User: The target is a helix-turn-helix type 11 domain-containing protein from unclassified Candidatus Bathyarchaeota, possibly just one domain of it.

Target sequence: MSTAKLKKDVLKHLQAKPLSLAELAVVMGLKEKRVFRLLRSLFEGSEIAPLRGPDGARKYRTTTEEEKEAAKKAKEGDEEIDDDEDDEEDE

Starting nanobody sequence: QVQLQESGGGLVQPGGSLRLSCAASGFTISTAAMGWFRQAPGKEREFVAASSWSRGSTNYADSVKGRFTISTDNAKNTVYLQMNSLNSGDTAVYYCAADRMNGGLYPDEDYYSYWGQGTQVTVSS

Co-folded model of the target and the binder:
């Protein structure tokens, strides 16, 4: 099964409810290191976010469109130049 | 933007002590796993120590147990490595590493996405 397909499956599970790394590994029938890599890829793409479960365990949820847009803006904003320097007067 | 900056490396005599620091920016270390790795010339990078977001959880390589202590200062967003009873086998570049996602105490460097540039520790007679 391709990595892209597996990432979609992770997101489908997390849309139903928040799950930990270990829980995802069980429901997907995958080794934890492989699920870790899928989650890391989704996390770096701002498709998931961590949360604290009731026992203090780390679980994951899907991000909202607002969260995705905010993450995209944060990456671009670091290089955005707000250059209000007036137009070249020589023109 | 995530950045890790090590400091505190230097030259030390055998039996001496040194404390390394790693200042983190772009994330909060209390939600992450922080690790120290080291690489001697001509050798593979090896695990030294890790501390997880879960308070009090640490992991050490066997070669440093009892001599090295990893600790954190959440107010300064900084992780430390206290190195005691240093010997020539501890000479290496020491790297700070972070896993922001899961926070496990992994000795496998593949679990850490963020790395500092390293600080040199030299133990010479």
């Amino acid at each position: 099964m391709s990595t892209a397909k597996l990432k979609k499956d992770v997101l489908k599970h997390l849309q139903a409810k928040p799950l930990s790394l270990a829980e995802l590994a069980v429901v997907m029938g995958l080794k934890e290191k492989r699920v870790f890599r899928l989650l890391r890829s989704l996390f770096e793409g701002s498709e998931i976010a961590p949360l604290r479960g009731p026992d203090g365990a780390r679980k994951y949820r899907t991000t909202t469109e607002e969260e995705k847009e905010a993450a995209k803006k944060a990456k671009e904003g670091d290089e955005e130049i707000d250059d209000d320097e007036d137009d070249e007067e020589d023109e | 933007q995530v950045q890790l900056q090590e400091s505190g490396g230097g030259l030390v005599q055998p039996g001496g002590s040194l404390r390394l620091s790693c200042a983190a920016s772009g994330f909060t270390i209390s939600t992450a796993a922080m690790g120290w790795f080291r690489q001697a010339p001509g050798k593979e990078r090896e695990f030294v120590a890790a501390s997880s977001w879960s308070r009090g959880s640490t992991n050490y390589a066997d070669s440093v147990k009892g001599r090295f202590t990893i600790s954190t200062d959440n107010a300064k967003n900084t992780v430390y490595l206290q190195m005691n009873s240093l010997n020539s086998g501890d000479t290496a570049v020491y790297y700070c590493a972070a896993d922001r996602m899961n926070g496990g105490l992994y000795p496998d460097e593949d679990y850490y996405s963020y790395w500092g540039q390293g600080t040199q520790v030299t133990v010479s007679s």

Where do they meet?

Expert: The site spans target helix residues, including Lys33, Phe36, Leu39, Arg40 and Phe43, and strand residues, including Arg52, Arg58 and Tyr60. The nanobody reaches it mainly through its CDR3 loop, with help from CDR1 and CDR2. Numbering is sequential along each chain, rather than by an antibody scheme. All structures and binding outcomes here are computed, and none is measured.

User: What does the trial of Arg100 to Thr in the nanobody's CDR3 show?

Expert: Arg100 lies against target Phe43. With Thr, predicted affinity is higher, and this becomes the best design so far. Thr only grazes target Phe43 and Arg58, while binder Asn102 gains contact with target Leu21 and binder Met101 loses a backbone hydrogen bond to target Tyr60. Removing a positive charge near an arginine-rich surface may be what helps.

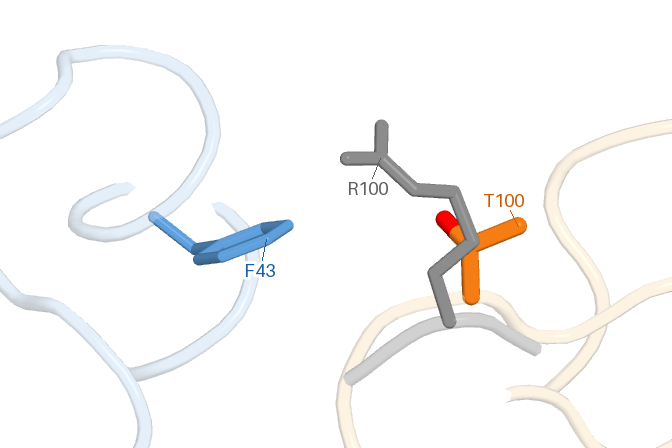
Arg100 to Thr near target Phe43, with the old side chain gray, the new one orange and target residues blue. Throughout, dashed lines are the polar contacts of just the one model drawn; the text counts only contacts that most of the models share.

User: What about Trp53 to Ser together with Ser54 to Glu, in CDR2?

Expert: Trp53 rests on target Gly56 and Arg58, while Ser54 has no lasting contact. The pair is predicted to boost binding, and both join Thr100 in the best design so far. Ser53 makes no stable contact, but Glu54 forms a salt bridge with target Arg58 and lies along target Arg52, with a backbone hydrogen bond. Binder Arg55 also reaches target Gly56. An acid suits these arginines, though neither mutation can be credited alone.

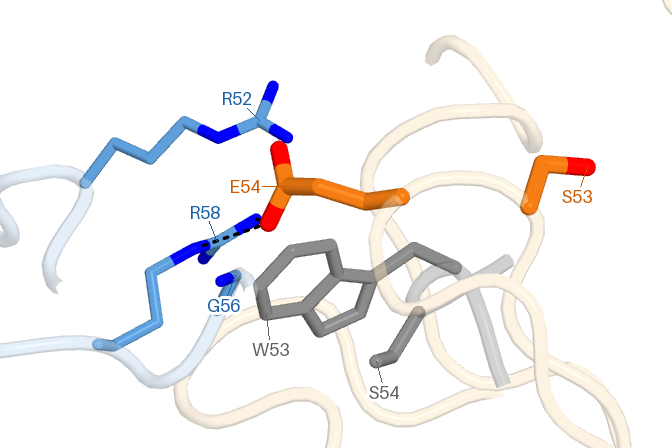
Trp53 to Ser and Ser54 to Glu, with target Arg52, Gly56 and Arg58.

User: And Glu54 to Lys, combined with Asn102 to Thr in CDR3?

Expert: Glu54 engages target Arg52 and Arg58, while Asn102 touches target Phe36 and hydrogen-bonds to target Tyr60. This variant ranks far worse and is dropped. The pose shifts, Lys54 merely brushes target Gly53 and Pro54, and Thr102 keeps Phe36 without the Tyr60 bond. Charge repulsion and the missing bond could each contribute.

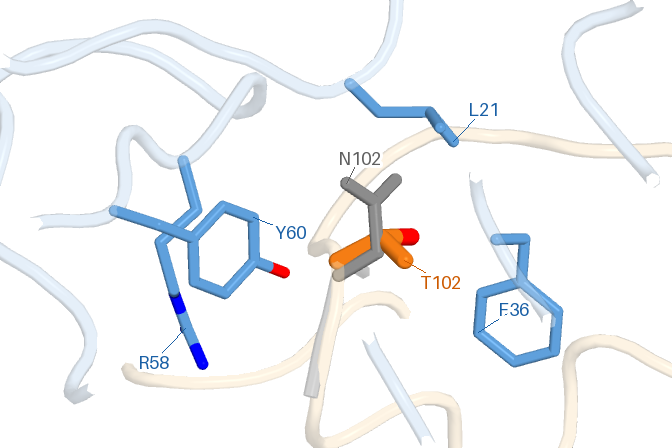
Asn102 to Thr, with target Leu21, Phe36, Arg58 and Tyr60.

User: How does Met101 to Leu in CDR3 fare?

Expert: Met101 nestles among target Phe36, Leu39, Arg40, Phe43 and Tyr60, with a backbone hydrogen bond to target Arg58. Predicted affinity is lower with Leu, so Met stays. Leu touches the same residues and even adds a backbone bond to Tyr60, so the contacts don't explain the drop. Perhaps flexible, unbranched Met fits this largely hydrophobic pocket more closely.

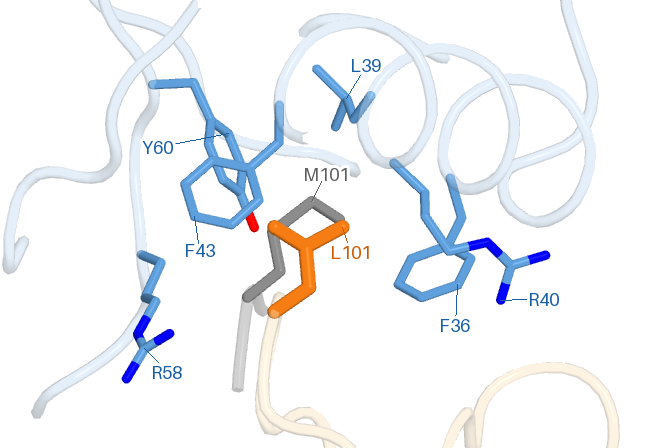
Met101 to Leu among target Phe36, Leu39, Arg40, Phe43, Arg58 and Tyr60.

User: What happens with Ser113 to Leu, toward the end of CDR3?

Expert: Ser113 hydrogen-bonds to target Arg40. The mutation is predicted to be strongly deleterious and is not kept. Leu has only glancing contact with Arg40 and target Phe36, and binder Asn102 comes away from Phe36. Its hydrocarbon side chain cannot replace the hydroxyl's bond, which probably contributes to the loss.

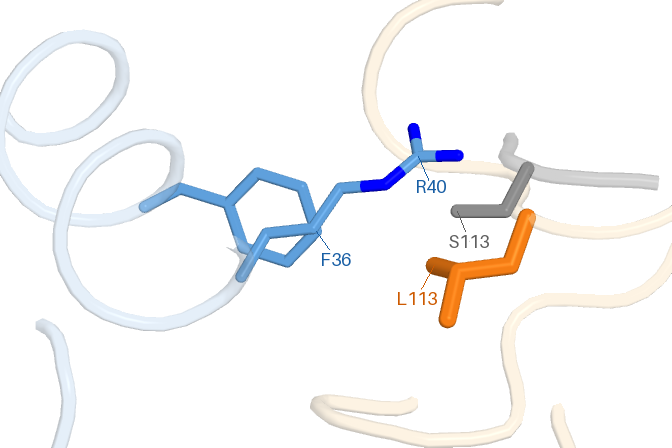
Ser113 to Leu, with target Phe36 and Arg40.

User: What about Asn102 to Trp, this time as a single mutation?

Expert: Asn102 sits against target Phe36 and bonds to target Tyr60. Trp ranks far worse, so Asn remains. The variant has no reliable predicted placement, leaving its contacts unknown. A bulky ring may be too much for a spot occupied by a small polar amide.

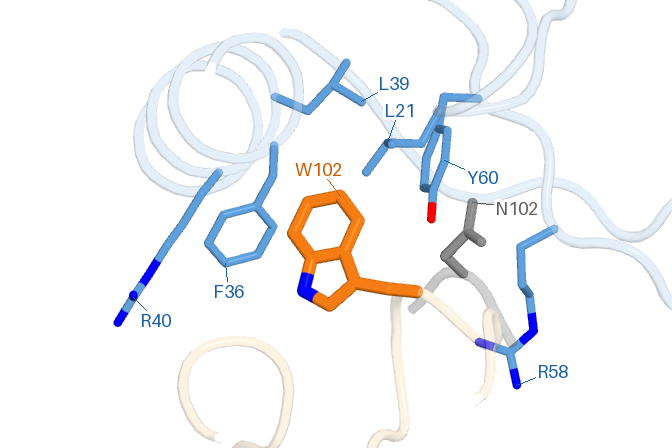
Asn102 to Trp, with target residues including Leu21, Phe36 and Tyr60.

User: How does Ser113 to Asp compare?

Expert: Here again the starting point is Ser's hydrogen bond to target Arg40. Asp is predicted to diminish binding, though less severely than Leu, and is set aside. Although an acid could pair with arginine, it holds no lasting target contact. Both replacements lose the bond, suggesting that Ser's size and geometry matter more than charge.

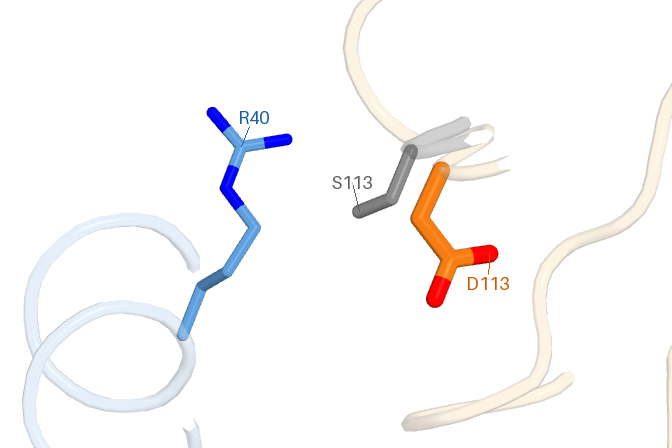
Ser113 to Asp beside target Arg40.

User: What does Asp99 to Gly do in CDR3?

Expert: In the best design so far, Asp99 only skims target Phe36. Predicted affinity is much lower with Gly, which is discarded. The complex cannot be modelled with confidence. So light a contact hardly explains this, but Asp may support the loop's shape, which flexible Gly could loosen.

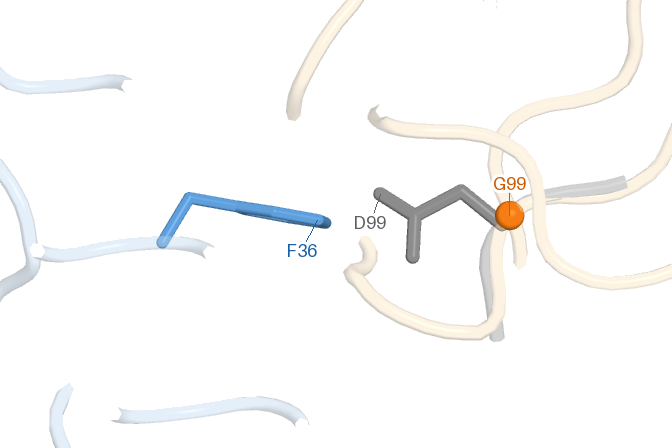
Asp99 to Gly near target Phe36, with the variant laid onto the earlier design's pose.

User: And Tyr111 to Ser, also in CDR3?

Expert: Tyr111 lies against target Lys33 and Phe36 and hydrogen-bonds to the Lys33 backbone. The variant ranks far worse, and Tyr is retained. Ser still touches Phe36 and makes a backbone bond to target Arg40, but loses Lys33. Farther away, binder Glu54 parts from target Arg52. Ser is probably too short to cover the helix as the ring does.

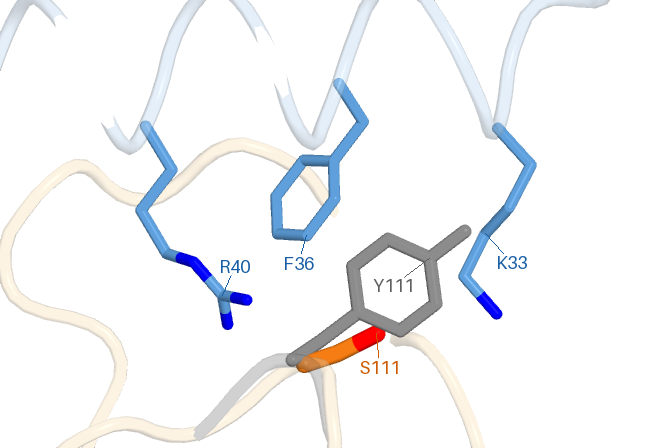
Tyr111 to Ser, with target Lys33, Phe36 and Arg40 and the old binder laid onto the new pose.

User: What is the result for Asp99 to Val?

Expert: Asp99 has just its faint contact with target Phe36. Val is predicted to diminish binding sharply and is not adopted. As with Gly, no trustworthy pose emerges. Since both a flexible residue and a branched hydrophobic one fare badly, the loop may depend on Asp's polar side chain.

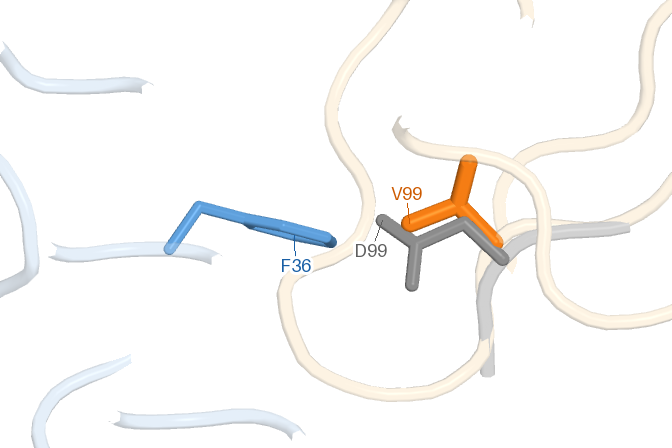
Asp99 to Val near target Phe36, with the variant laid onto the earlier design's pose.

User: What about Tyr111 to Trp?

Expert: Tyr111 covers target Lys33 and Phe36 and bonds to the Lys33 backbone. With Trp, predicted affinity is far lower, so Tyr stays. The larger ring keeps both neighbors and reaches target Leu21 and Glu32, but the hydrogen bond disappears, as does binder Glu54's backbone bond to target Arg52. Broader contact apparently cannot make up for Tyr's particular fit.

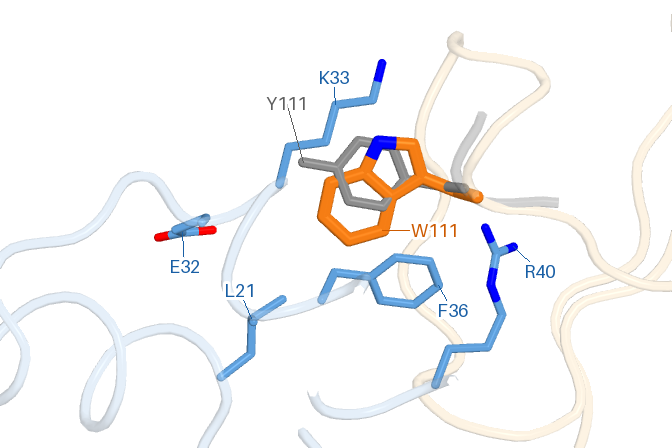
Tyr111 to Trp, with target Leu21, Glu32, Lys33, Phe36 and Arg40.

User: And its CDR3 neighbor, Tyr112 to Phe?

Expert: Tyr112 makes only marginal contact with target Arg40. The mutation is predicted to be highly deleterious and is left out. Phe's own contact is equally faint, but elsewhere binder Thr31 loses its backbone bond to target Arg58, and binder Arg55 ends up near that same positive residue. The effect seems indirect, perhaps through how the loops sit.

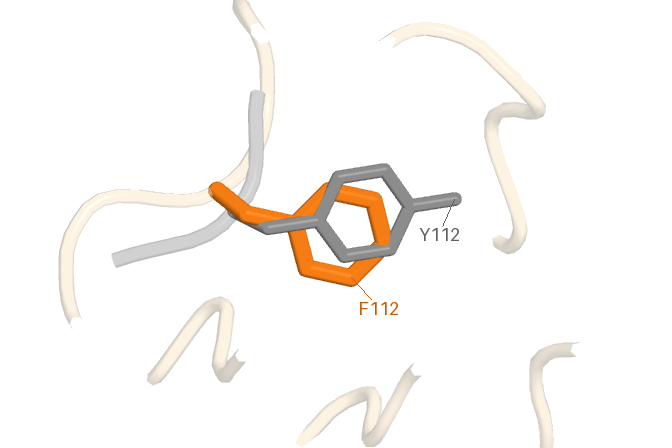
Tyr112 to Phe, with no target residue close enough to be drawn.

User: How does Tyr106 to Arg in CDR3 turn out?

Expert: Tyr106 lightly brushes target Leu21 and Glu32. Arg ranks much worse and is not carried forward. Its placement is too uncertain to show whether it pairs with Glu32. The ring may help organize CDR3, or the added positive charge may be unwelcome near target Lys33.

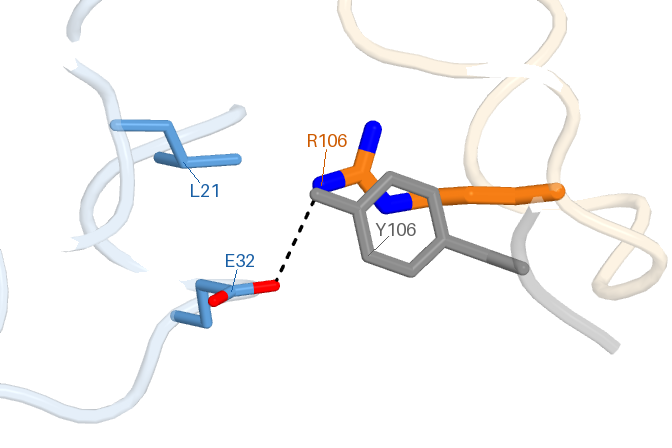
Tyr106 to Arg, with target Leu21 and Glu32.

User: What happens with Tyr111 to Leu?

Expert: Tyr111 offers its ring to target Lys33 and Phe36, along with the bond to the Lys33 backbone. Leu is predicted to diminish binding greatly, so Tyr again remains. No dependable pose is found. Taken with Ser and Trp, this suggests that a hydroxyl, an aromatic ring or hydrophobicity alone is not enough.

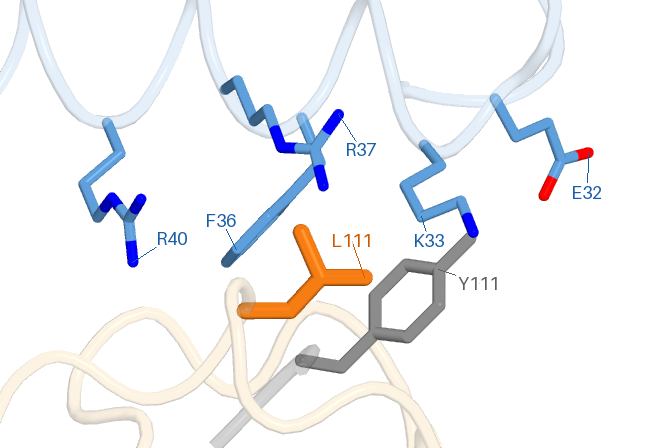
Tyr111 to Leu, with target residues including Lys33, Phe36 and Arg40.

User: And Asp110 to Tyr in CDR3?

Expert: Asp110 forms a salt bridge with target Lys33 and a backbone hydrogen bond to target Arg40. Predicted affinity is much lower, and Asp is kept. Tyr spreads across target Lys33, Phe36, Arg37 and Arg40 and adds a bond to Arg40. However, the salt bridge goes, along with binder Ser113's bond to Arg40, and those losses probably outweigh the extra surface.

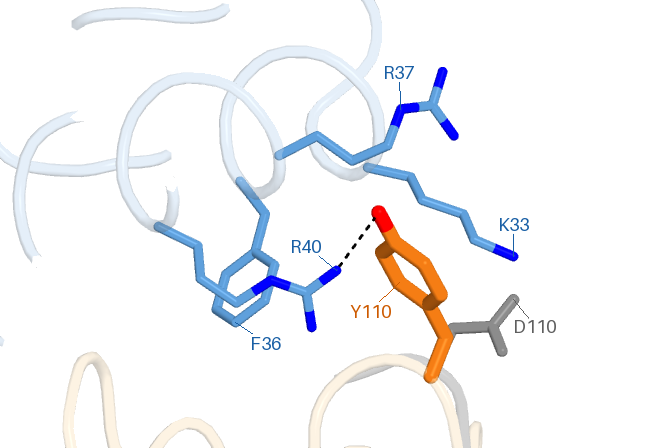
Asp110 to Tyr, with target Lys33, Phe36, Arg37 and Arg40.

User: What does the trial of Met101 to Glu show?

Expert: Met101 fills the pocket formed by target Phe36, Leu39, Arg40, Phe43 and Tyr60. Glu is predicted to be severely deleterious and is dropped. The variant cannot be placed reliably. Despite the nearby arginines, burying a charge among hydrophobic side chains is likely to be costly.

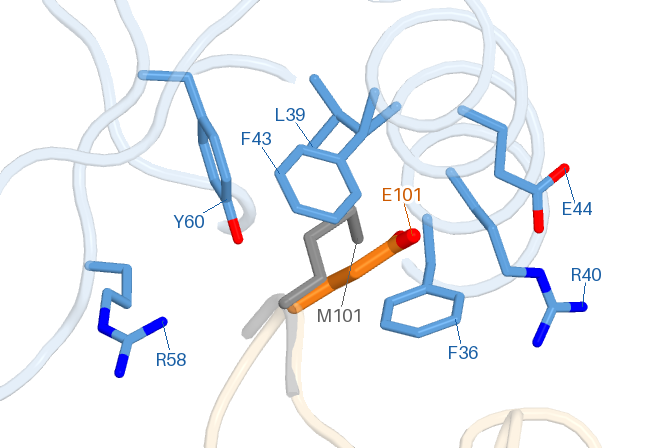
Met101 to Glu, laid onto the earlier design's pose, with target residues including Phe36, Leu39, Phe43 and Tyr60.

User: And Met101 to Ile?

Expert: Met101 reaches target Leu39 and Tyr60 as well as Phe36, Arg40 and Phe43. Ile ranks far worse, leaving Met in place. It makes backbone bonds to target Arg58 and Tyr60, but no longer nestles against Leu39 or Tyr60. Branching close to the backbone probably limits its reach, which fits the milder penalty for Leu.

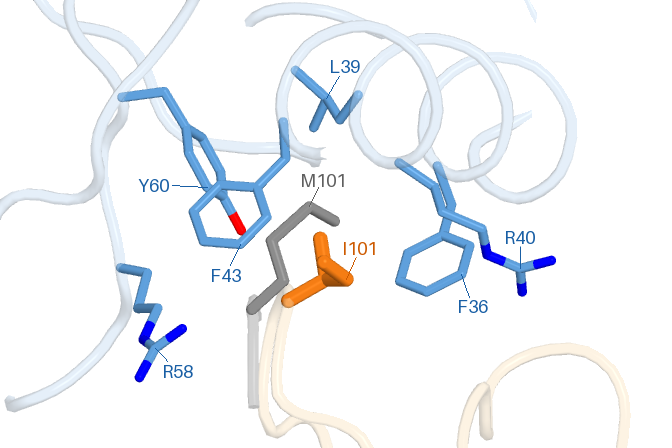
Met101 to Ile among target Phe36, Leu39, Arg40, Phe43, Arg58 and Tyr60.

User: What about Tyr112 to Trp?

Expert: Tyr112 only grazes target Arg40. Trp is predicted to be beneficial and enters the best design so far. It touches Arg40 just as lightly, so the contacts don't explain the gain. Tyr and Trp can both donate a side-chain hydrogen bond, unlike Phe, which might help support the loop, but that is conjecture.

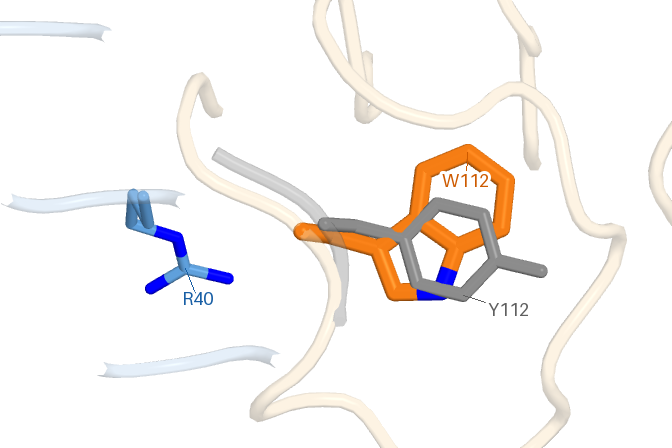
Tyr112 to Trp near target Arg40.

User: Which design is best overall?

Expert: The one carrying Trp53 to Ser, Ser54 to Glu, Arg100 to Thr and Tyr112 to Trp. It ranks far better than the start, and its predicted interface is confident.

Final sequence: QVQLQESGGGLVQPGGSLRLSCAASGFTISTAAMGWFRQAPGKEREFVAASSSERGSTNYADSVKGRFTISTDNAKNTVYLQMNSLNSGDTAVYYCAADTMNGGLYPDEDYWSYWGQGTQVTVSS

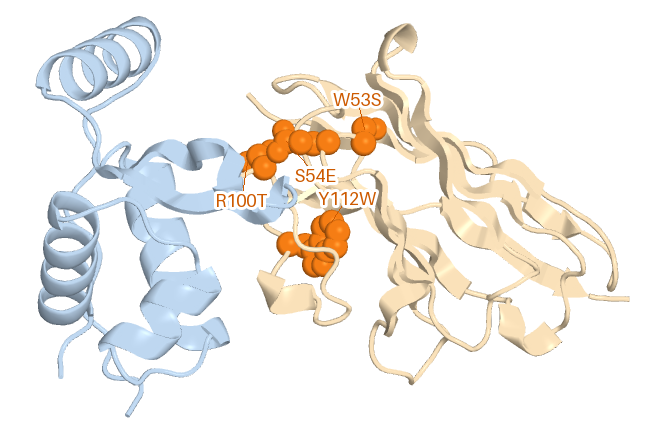
The whole final complex, with the target pale blue, the binder pale orange and side chains that differ from the start as orange spheres.

User: What does this target want from a binder?

Expert: The predictions favor a hydrophobic anchor surrounded by well-placed polar groups. Binder Met101 supplies the anchor, its long, unbranched side chain sitting among target Phe36, Leu39, Arg40, Phe43 and Tyr60. Beside it, binder Asn102 offers a small amide to target Tyr60, and binder Tyr111 lays its ring against target Lys33 and Phe36.

Around this core, binder Asp108 and Asp110 pair with target Lys33, and binder Ser113 bonds to target Arg40. Target Arg58 takes a salt bridge from binder Glu54, tested only in paired mutations, and backbone bonds from binder Thr31, Thr100 and Met101. The predictions also favor keeping binder Asp99 and Tyr106 and using Trp at 112, although all three have little target contact.

They argue against branching or charge at binder position 101, bulk at 102, and replacing Asp110, Tyr111 or Ser113, even when the substitute touches more of the target. Extra positive charge facing this basic surface also appears best avoided.